# Nanobody substitutions against the Death on curing protein

Target, the bacterial Death on curing protein: MTPDFLSLAEVLEIHRDQIERYGGRPGIRDLGLVQSALAMPAAGFGGRYLHGDLFEMAAAYLFHIVRNHPFVDGNKRTGAVAALVFLSLNGMEIEAGEDMFEQTVRAVSEGKMDNSSIAEFFREHFAG

Starting nanobody, numbered sequentially: EVQLVESGGGLVQAGGSLRLSCVASGIRNSLFLVAWYRQPPGNERDWVATIFLSRTKLADSVKGRFTVSRDNAKNTLYLQMNSLEPEDTATYYCWDKMSDIWGQGTLVTVSS

The two are predicted to dock like this:
């Protein structure tokens, strides 16, 4: 099935909303790094996706946005929301406490979690 | 802090229509990523629709009968429900996924 991927414009709107909602300095530090991060969820070889399911693809949004650090502020928040929006648009809901999810996102930013670990977190908290 | 209030529920005969509203109040625009859920009596909550920016997605069970719209000036999300069936009987909730805030719900009863 072809997942509903986020566009660059949609991710930029997520970032703007997160800055407006929770503060921080607006702005893109490196547009190329945004584009690089957003290419990863749909990345593939020989007509197959690199990421085998929706949870892996969602994890790719979180991981690469956070690790690439393409925005001035709000990288963790933007990466987290992008992953959740992607899952929601593809019919998957995650039921995790806000504190637990925040701890996961912080671990990603600290280099303690890779894409597979994030995907496992999403699978463990999948509501359906 | 964000609050959501659903309204528009009530008793309606099968084949009828209702329009539900979800009014948000808070510091900023809170209707960015919102979902409608419903909970039939004695059952778990079922996803009905998701709204993100200009994109909407509806559950297969309501496609062609329900539509979603919004009025950003009023910070209000609408769920238009047409051709109602008894199986649509449920308490309907809106959920702001950004703040993880649920409304209190509005009861829809569809009689045969």
């Amino acid at each position: 099935m072809t997942p509903d991927f986020l566009s660059l414009a949609e991710v930029l709107e997520i970032h703007r909303d997160q800055i407006e909602r929770y503060g921080g300095r607006p702005g893109i530090r490196d547009l190329g790094l945004v584009q690089s991060a957003l290419a990863m969820p749909a990345a593939g070889f020989g007509g197959r996706y690199l990421h085998g399911d929706l949870f892996e693809m969602a994890a790719a949004y979180l991981f690469h946005i956070v690790r690439n650090h393409p925005f001035v502020d709000g990288n963790k928040r933007t990466g987290a929301v992008a992953a959740l929006v992607f899952l929601s648009l593809n019919g998957m809901e995650i039921e995790a406490g806000e504190d637990m999810f925040e701890q996961t996102v912080r671990a990603v930013s600290e280099g303690k979690m890779d894409n597979s670990s994030i995907a496992e977190f999403f699978r463990e908290h999948f509501a359906g | 802090e964000v609050q959501l209030v659903e309204s528009g529920g009530g008793l309606v005969q099968a084949g009828g229509s209702l329009r539900l509203s979800c009014v948000a109040s808070g510091i900023r625009n809170s209707l960015f990523l919102v979902a409608w859920y419903r909970q039939p009596p004695g059952n778990e909550r079922d996803w009905v629709a998701t709204i993100f920016l200009s994109r909407t997605k509806l559950a297969d069970s309501v496609k062609g009968r329900f539509t979603v719209s919004r009025d950003n000036a009023k910070n209000t999300l609408y769920l238009q429900m047409n051709s109602l069936e008894p199986e649509d009987t449920a308490t309907y909730y809106c959920w702001d996924k950004m703040s993880d805030i649920w409304g209190q719900g509005t009861l829809v009863t569809v009689s045969s």

All structures and outcomes were predicted by computation, without laboratory measurement.

## CDR loops facing the target helices

Design 1 changed the binder's arginine 28 to glutamate, phenylalanine 32 to leucine and leucine 53 to phenylalanine. Arg28 had grazed target Glu20, Phe32 had met Glu13, Ile14 and Asp17, and Leu53 had met Glu10 and Glu13. The predicted change in binding was negligible, and the starting sequence remained the parent. Leu32 kept only target Asp17 and Phe53 only Glu13, suggesting that the lost contacts were dispensable.

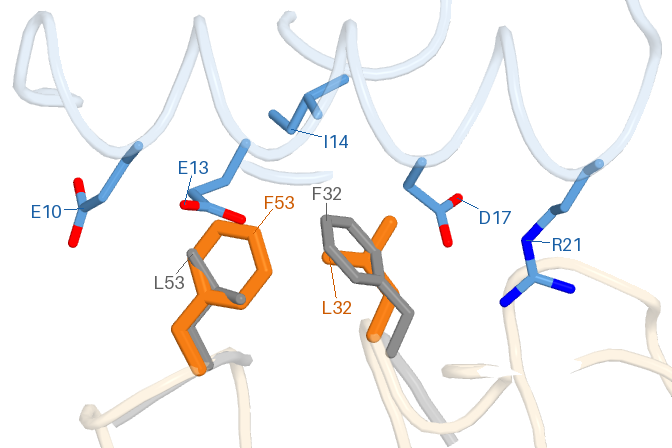
Phenylalanine 32 to leucine and leucine 53 to phenylalanine near Glu10, Glu13, Ile14 and Asp17, with old side chains gray, new ones orange and target residues blue. The close-ups each come from a single predicted structure, whose polar contacts are dashed; the discussion ignores those that don't recur across predictions.

Design 2 changed arginine 55 to valine, aspartate 96 to lysine and lysine 97 to glycine. Arg55 and Lys97 had formed salt bridges with target Glu10 and Glu93, respectively; Asp96 had no steady partner. The variant looked like a far worse binder in prediction. No reliable pose emerged, possibly because neither valine nor glycine could replace those polar interactions.

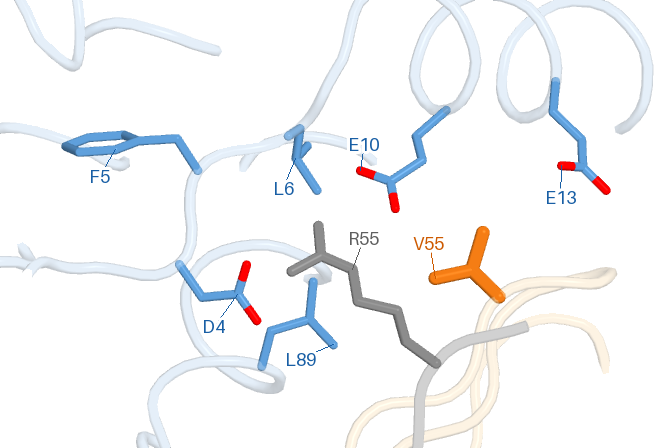
Arginine 55 to valine near target Asp4, Phe5, Glu10 and Leu89.

Design 3 changed asparagine 29 to aspartate, leucine 33 to isoleucine and phenylalanine 52 to isoleucine. Asn29 had brushed target Asp17 and Arg21, Leu33 had touched Val85, and Phe52 had covered Glu10, Ile14, Val85 and Leu89. Benchmarked against the parent sequence, it ranked about equally for predicted binding and was not kept. Ile52 retained only target Leu89, but the pose shifted, and new hydrogen bonds from binder Ser30 to Asp17 and Arg21 may have compensated.

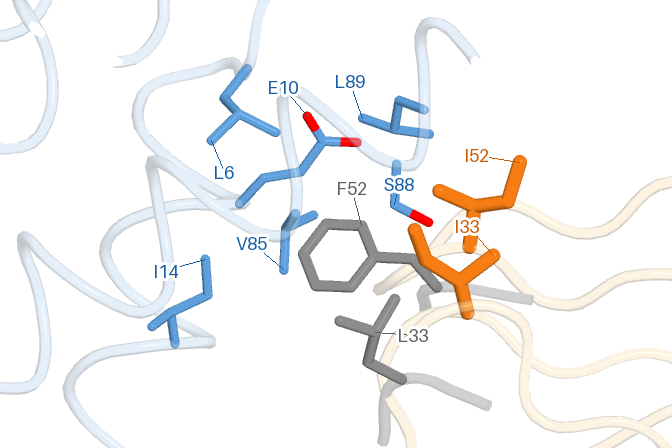
Phenylalanine 52 to isoleucine and leucine 33 to isoleucine near target Val85, Ser88 and Leu89.

Design 4 changed serine 30 to asparagine and leucine 33 to tryptophan. Ser30 had skimmed target Arg21, and Leu33 had rested on Val85. The substitutions seemed to help predicted binding, and this became the parent sequence. Asn30 had no steady partner, whereas Trp33 spanned target Leu84, Val85 and Ser88. The broad indole probably buried more nonpolar surface, although it was not tested alone.

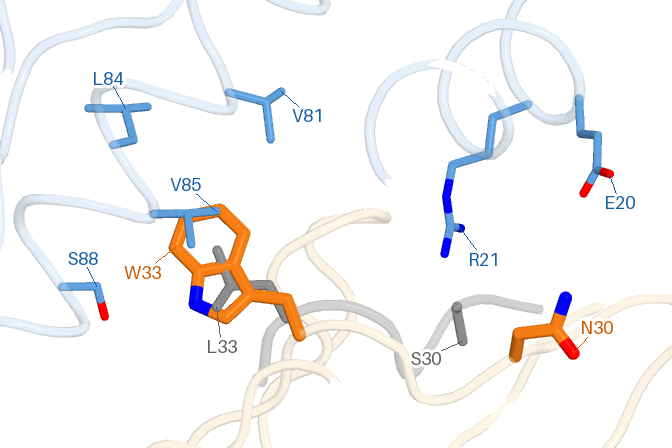
Leucine 33 to tryptophan and serine 30 to asparagine near target Arg21, Leu84, Val85 and Ser88.

## The hydrophobic patch and its borders

Design 5 changed tryptophan 33 to valine, leucine 53 to tyrosine and methionine 98 to tyrosine. Trp33 had covered target Leu84, Val85 and Ser88, Leu53 had adjoined Glu10 and Glu13, and Met98 had reached Asp17, Arg21 and Val81. The model expected binding to fall sharply. No dependable pose remained; valine may have been too short, or the tyrosines too bulky.

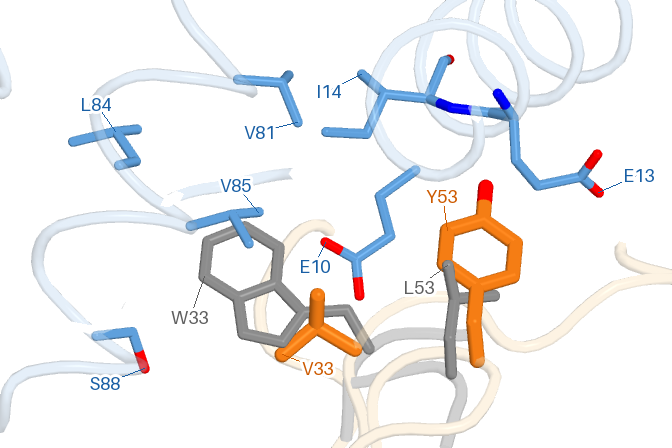
Leucine 53 to tyrosine and tryptophan 33 to valine near target Glu10, Glu13, Leu84 and Val85.

Design 6 changed phenylalanine 32 to leucine, phenylalanine 52 to tyrosine and lysine 57 to phenylalanine. Phe32 had lain against target Glu13, Ile14 and Asp17, Phe52 against Glu10, Ile14, Val85 and Leu89, and Lys57 loosely beside Leu89 and Gly91. The prediction was a far worse binder. The pose moved, and Tyr52 hydrogen-bonded to target Ser88 while leaving Ile14 and Val85, suggesting that its hydroxyl suited the nonpolar site poorly.

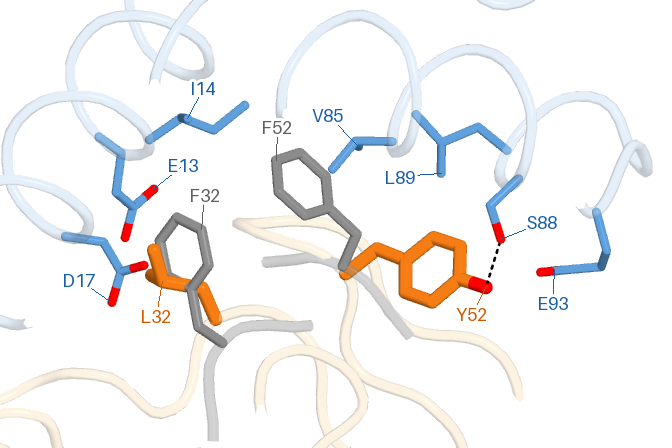
Phenylalanine 52 to tyrosine and phenylalanine 32 to leucine near target Ile14, Asp17, Ser88 and Leu89.

Design 7 changed arginine 28 to histidine, arginine 55 to lysine and lysine 97 to tyrosine. Arg28 had lacked a steady partner, while Arg55 had paired with target Glu10 and Lys97 with Glu93. The predicted change in binding was an increase, making this the parent sequence. His28 met target Arg21, and Lys55 bridged both Asp4 and Glu10 while preserving a hydrogen bond to the Phe5 backbone. Tyr97 hydrogen-bonded to target Ser88 and Glu93 and touched Ile94. Any of these gains could have contributed.

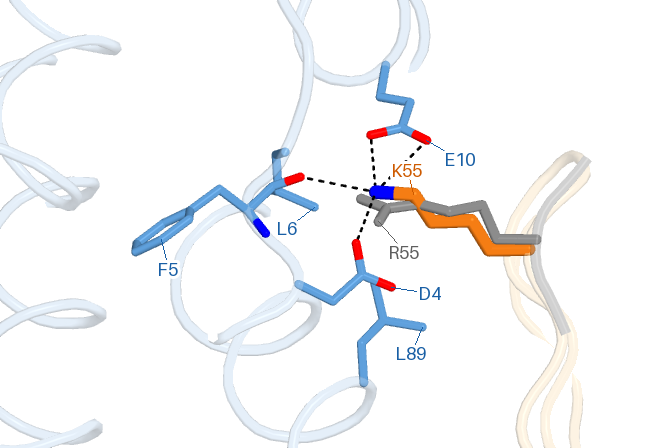
Arginine 55 to lysine near target Asp4, Phe5, Glu10 and Leu89.

Design 8 changed asparagine 30 to glutamine, phenylalanine 32 to lysine and methionine 98 to isoleucine. Asn30 had grazed target Asp17 and Arg21, Phe32 had touched Asp17, and Met98 had contacted Arg21, Val81 and Phe101. In the model, it looked much weaker than the parent sequence. Lys32 gained a salt bridge to target Glu13, but binder Trp33 lost Leu84 and Ser88, and His28 lost Arg21. The disturbed packing probably outweighed the charge pair.

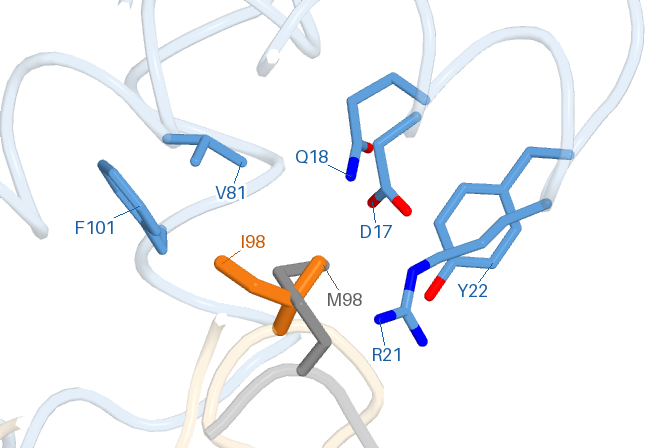
Methionine 98 to isoleucine near target Arg21, Tyr22, Val81 and Phe101.

Design 9 changed phenylalanine 52 to valine, lysine 57 to leucine and tyrosine 97 to phenylalanine. Phe52 had stretched from target Glu10 and Ile14 to Val85 and Leu89, Lys57 had touched Leu89, and Tyr97 had bonded to Ser88 and Glu93. Against the parent sequence, it ranked far lower for predicted binding. Val52 no longer reached target Glu10 or Ile14, and Phe97 lacked the hydrogen-bonding hydroxyl; both losses plausibly mattered.

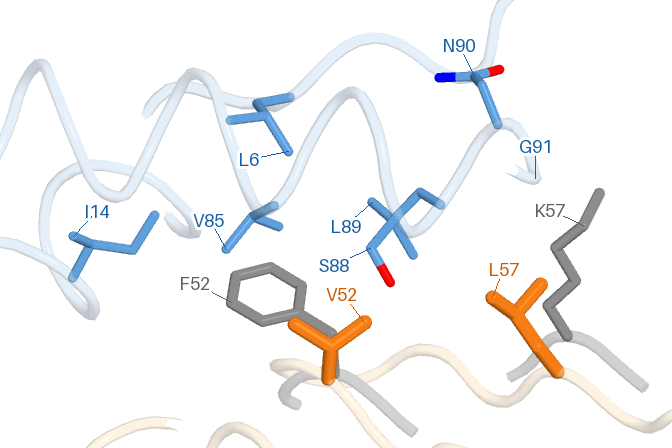
Phenylalanine 52 to valine and lysine 57 to leucine near target Ile14, Val85 and Leu89.

## The charged rim and neighboring CDR2 positions

Design 10 changed histidine 28 to aspartate, leucine 53 to tyrosine and aspartate 100 to glutamate. His28 had met target Arg21, Leu53 had met Glu10 and Glu13, and Asp100 had hydrogen-bonded to the Gly97 backbone. The substitutions seemed to hurt predicted binding greatly. Asp28 lost target contact, Tyr53 kept only Glu13, and Glu100 approached target Glu98, probably adding repulsion.

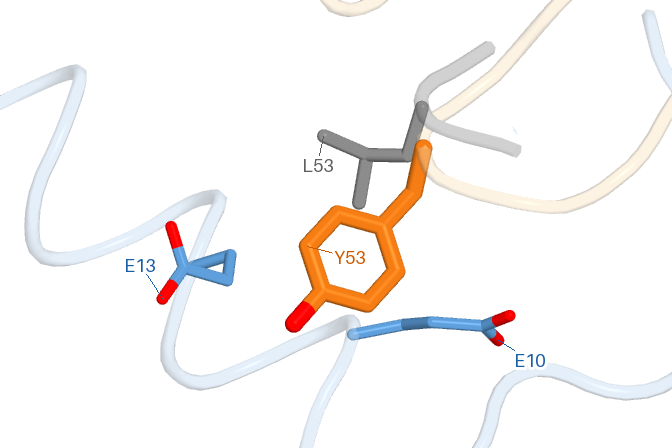
Leucine 53 to tyrosine near target Glu10 and Glu13.

Design 11 changed asparagine 29 to serine and asparagine 30 to aspartate. Asn29 had no steady contact, and Asn30 had only brushed target Asp17 and Arg21. The model expected binding to hold, and the parent sequence stayed. Asp30 sat near the like-charged target Asp17, perhaps tolerated because this edge was exposed to solvent.

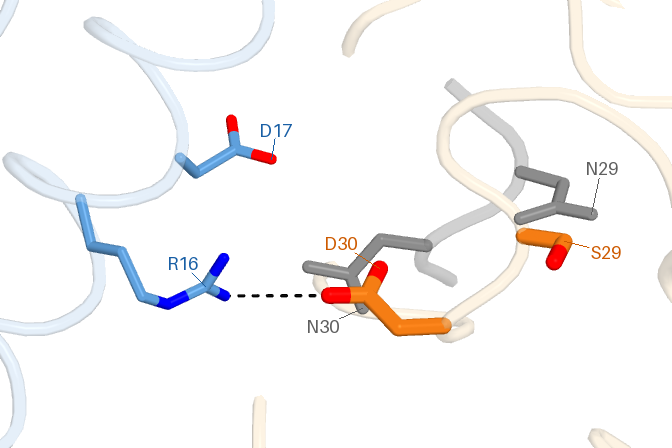
Asparagine 30 to aspartate and asparagine 29 to serine near target Arg16 and Asp17.

Design 12 changed phenylalanine 52 to histidine and tyrosine 97 to glutamate. Phe52 had occupied the target's Ile14, Val85 and Leu89 patch, and Tyr97 had engaged Ser88, Glu93 and Ile94. The computed result was a much poorer binder. No credible pose formed; histidine was perhaps too polar for the patch, and glutamate may have repelled target Glu93.

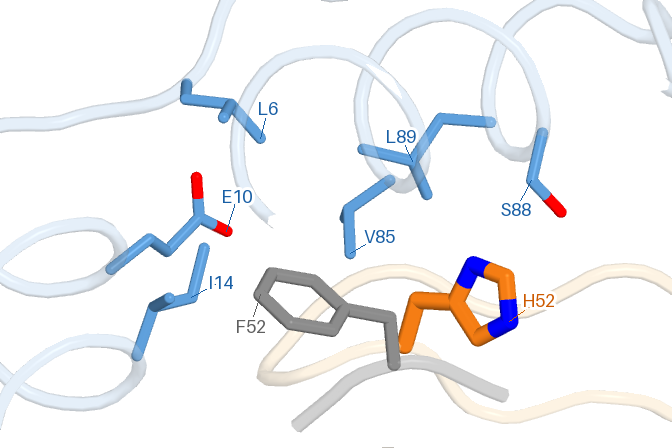
Phenylalanine 52 to histidine near target Ile14, Val85 and Leu89.

Design 13 changed asparagine 30 to lysine and phenylalanine 52 to valine. Asn30 had skimmed target Asp17 and Arg21, and Phe52 had covered Glu10, Ile14, Val85 and Leu89. The predicted change in binding was a large decrease. The Lys30 backbone bonded to target Arg21, but Val52 again lost Glu10 and Ile14, and binder Lys55 lost its Phe5 hydrogen bond. Valine probably underfilled the site, even with Tyr97 intact.

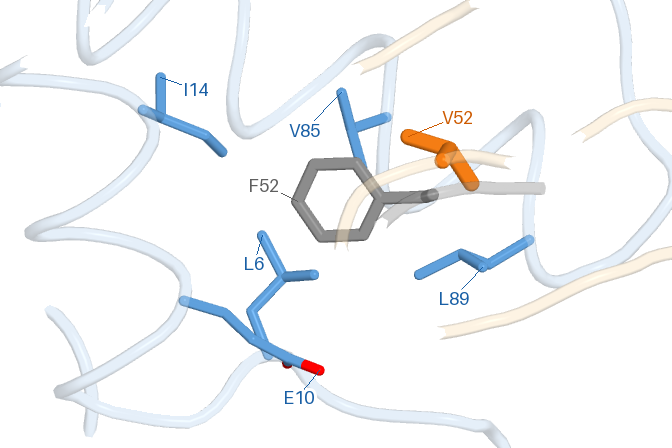
Phenylalanine 52 to valine near target Glu10, Ile14, Val85 and Leu89.

Design 14 changed asparagine 30 to valine, phenylalanine 52 to aspartate and lysine 57 to tyrosine. Asn30 had lightly touched target Asp17 and Arg21, while Phe52 and Lys57 had shared Leu89. The variant looked far weaker in prediction. Its pose was uncertain, plausibly because Asp52 brought a negative charge to a nonpolar patch beside target Glu10.

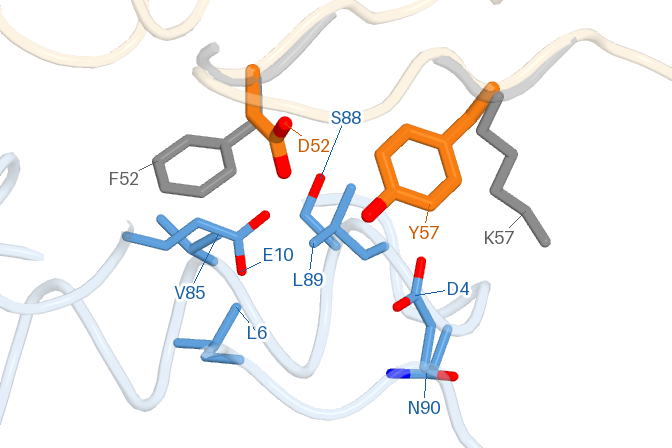
Phenylalanine 52 to aspartate and lysine 57 to tyrosine, overlaid on the earlier pose, near target Glu10, Val85 and Leu89.

Design 15 changed phenylalanine 32 to leucine, methionine 98 to leucine and aspartate 100 to arginine. Phe32 had touched target Asp17, Met98 had met Arg21, Val81 and Phe101, and Asp100 had bonded to the Gly97 backbone. It ranked above the parent sequence for predicted binding and replaced it. The leucines retained target Asp17, Arg21 and Val81, Arg100 formed a salt bridge with Glu98, and binder Ser99 gained a hydrogen bond to Arg21. Charge complementarity was a likely, though not isolated, contributor.

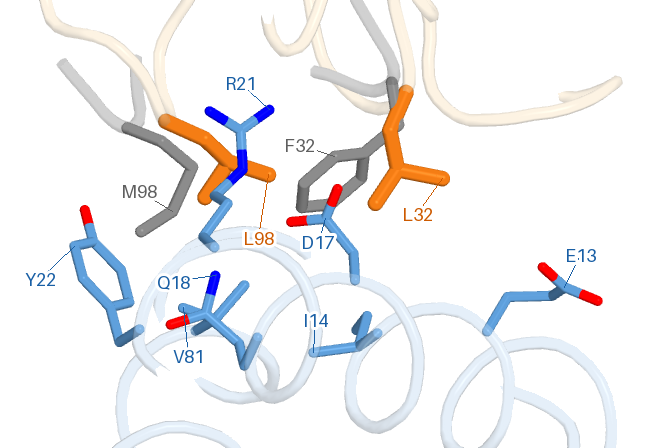
Methionine 98 to leucine and phenylalanine 32 to leucine near target Asp17, Arg21 and Val81.

Design 16 changed leucine 53 to aspartate, leucine 98 to glycine and serine 99 to arginine. Leu53 had adjoined target Glu10 and Glu13, Leu98 had contacted Arg21 and Val81, and Ser99 had bonded to Arg21. The substitutions seemed to hurt predicted binding severely. Asp53 faced target Glu10, Arg99 faced Arg21, and Gly98 lost Val81, so repulsion and lost packing probably combined.

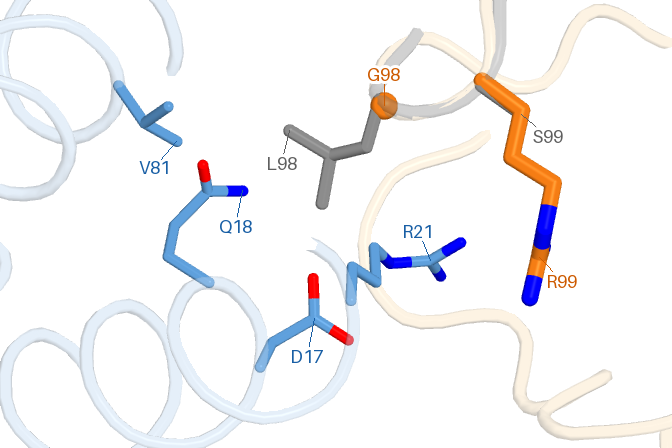
Leucine 98 to glycine and serine 99 to arginine near target Arg21 and Val81.

## The interface as a whole

Design 15 was the best overall, carrying the substitutions from designs 4, 7 and 15. It was predicted to bind far better than the starting nanobody, with a confidently modelled interface.

Final sequence: EVQLVESGGGLVQAGGSLRLSCVASGIHNNLLWVAWYRQPPGNERDWVATIFLSKTKLADSVKGRFTVSRDNAKNTLYLQMNSLEPEDTATYYCWDYLSRIWGQGTLVTVSS

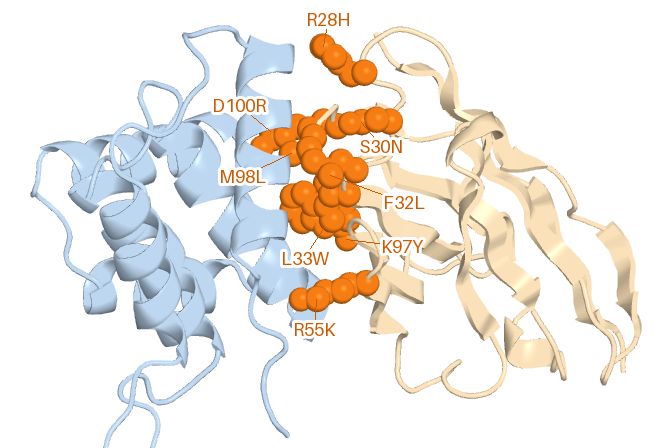
The final complex, with the target pale blue, the binder pale orange and side chains differing from the start as orange spheres.

The predictions favored large hydrophobic binder residues at the center: Trp33 over target Val81, Leu84, Val85 and Ser88, and Phe52 over Ile14, Val85 and Leu89, with Leu98 beside Arg21 and Val81. Around them, they favored positive side chains facing the target's acidic residues, Lys55 at Asp4 and Glu10 and Arg100 at Glu98, and a hydrogen-bonding aromatic, Tyr97, at Ser88 and Glu93. Binder positions 29 and 30 appeared more tolerant.

Although substitutions were always tested in combination, the predictions argued against valine or polar residues at binder position 52, where only isoleucine was tolerated, in a shifted pose. They also disfavored designs with tyrosine at 53, very small residues at 33 or 98, or like charges facing target Glu10, Arg21, Glu93 or Glu98.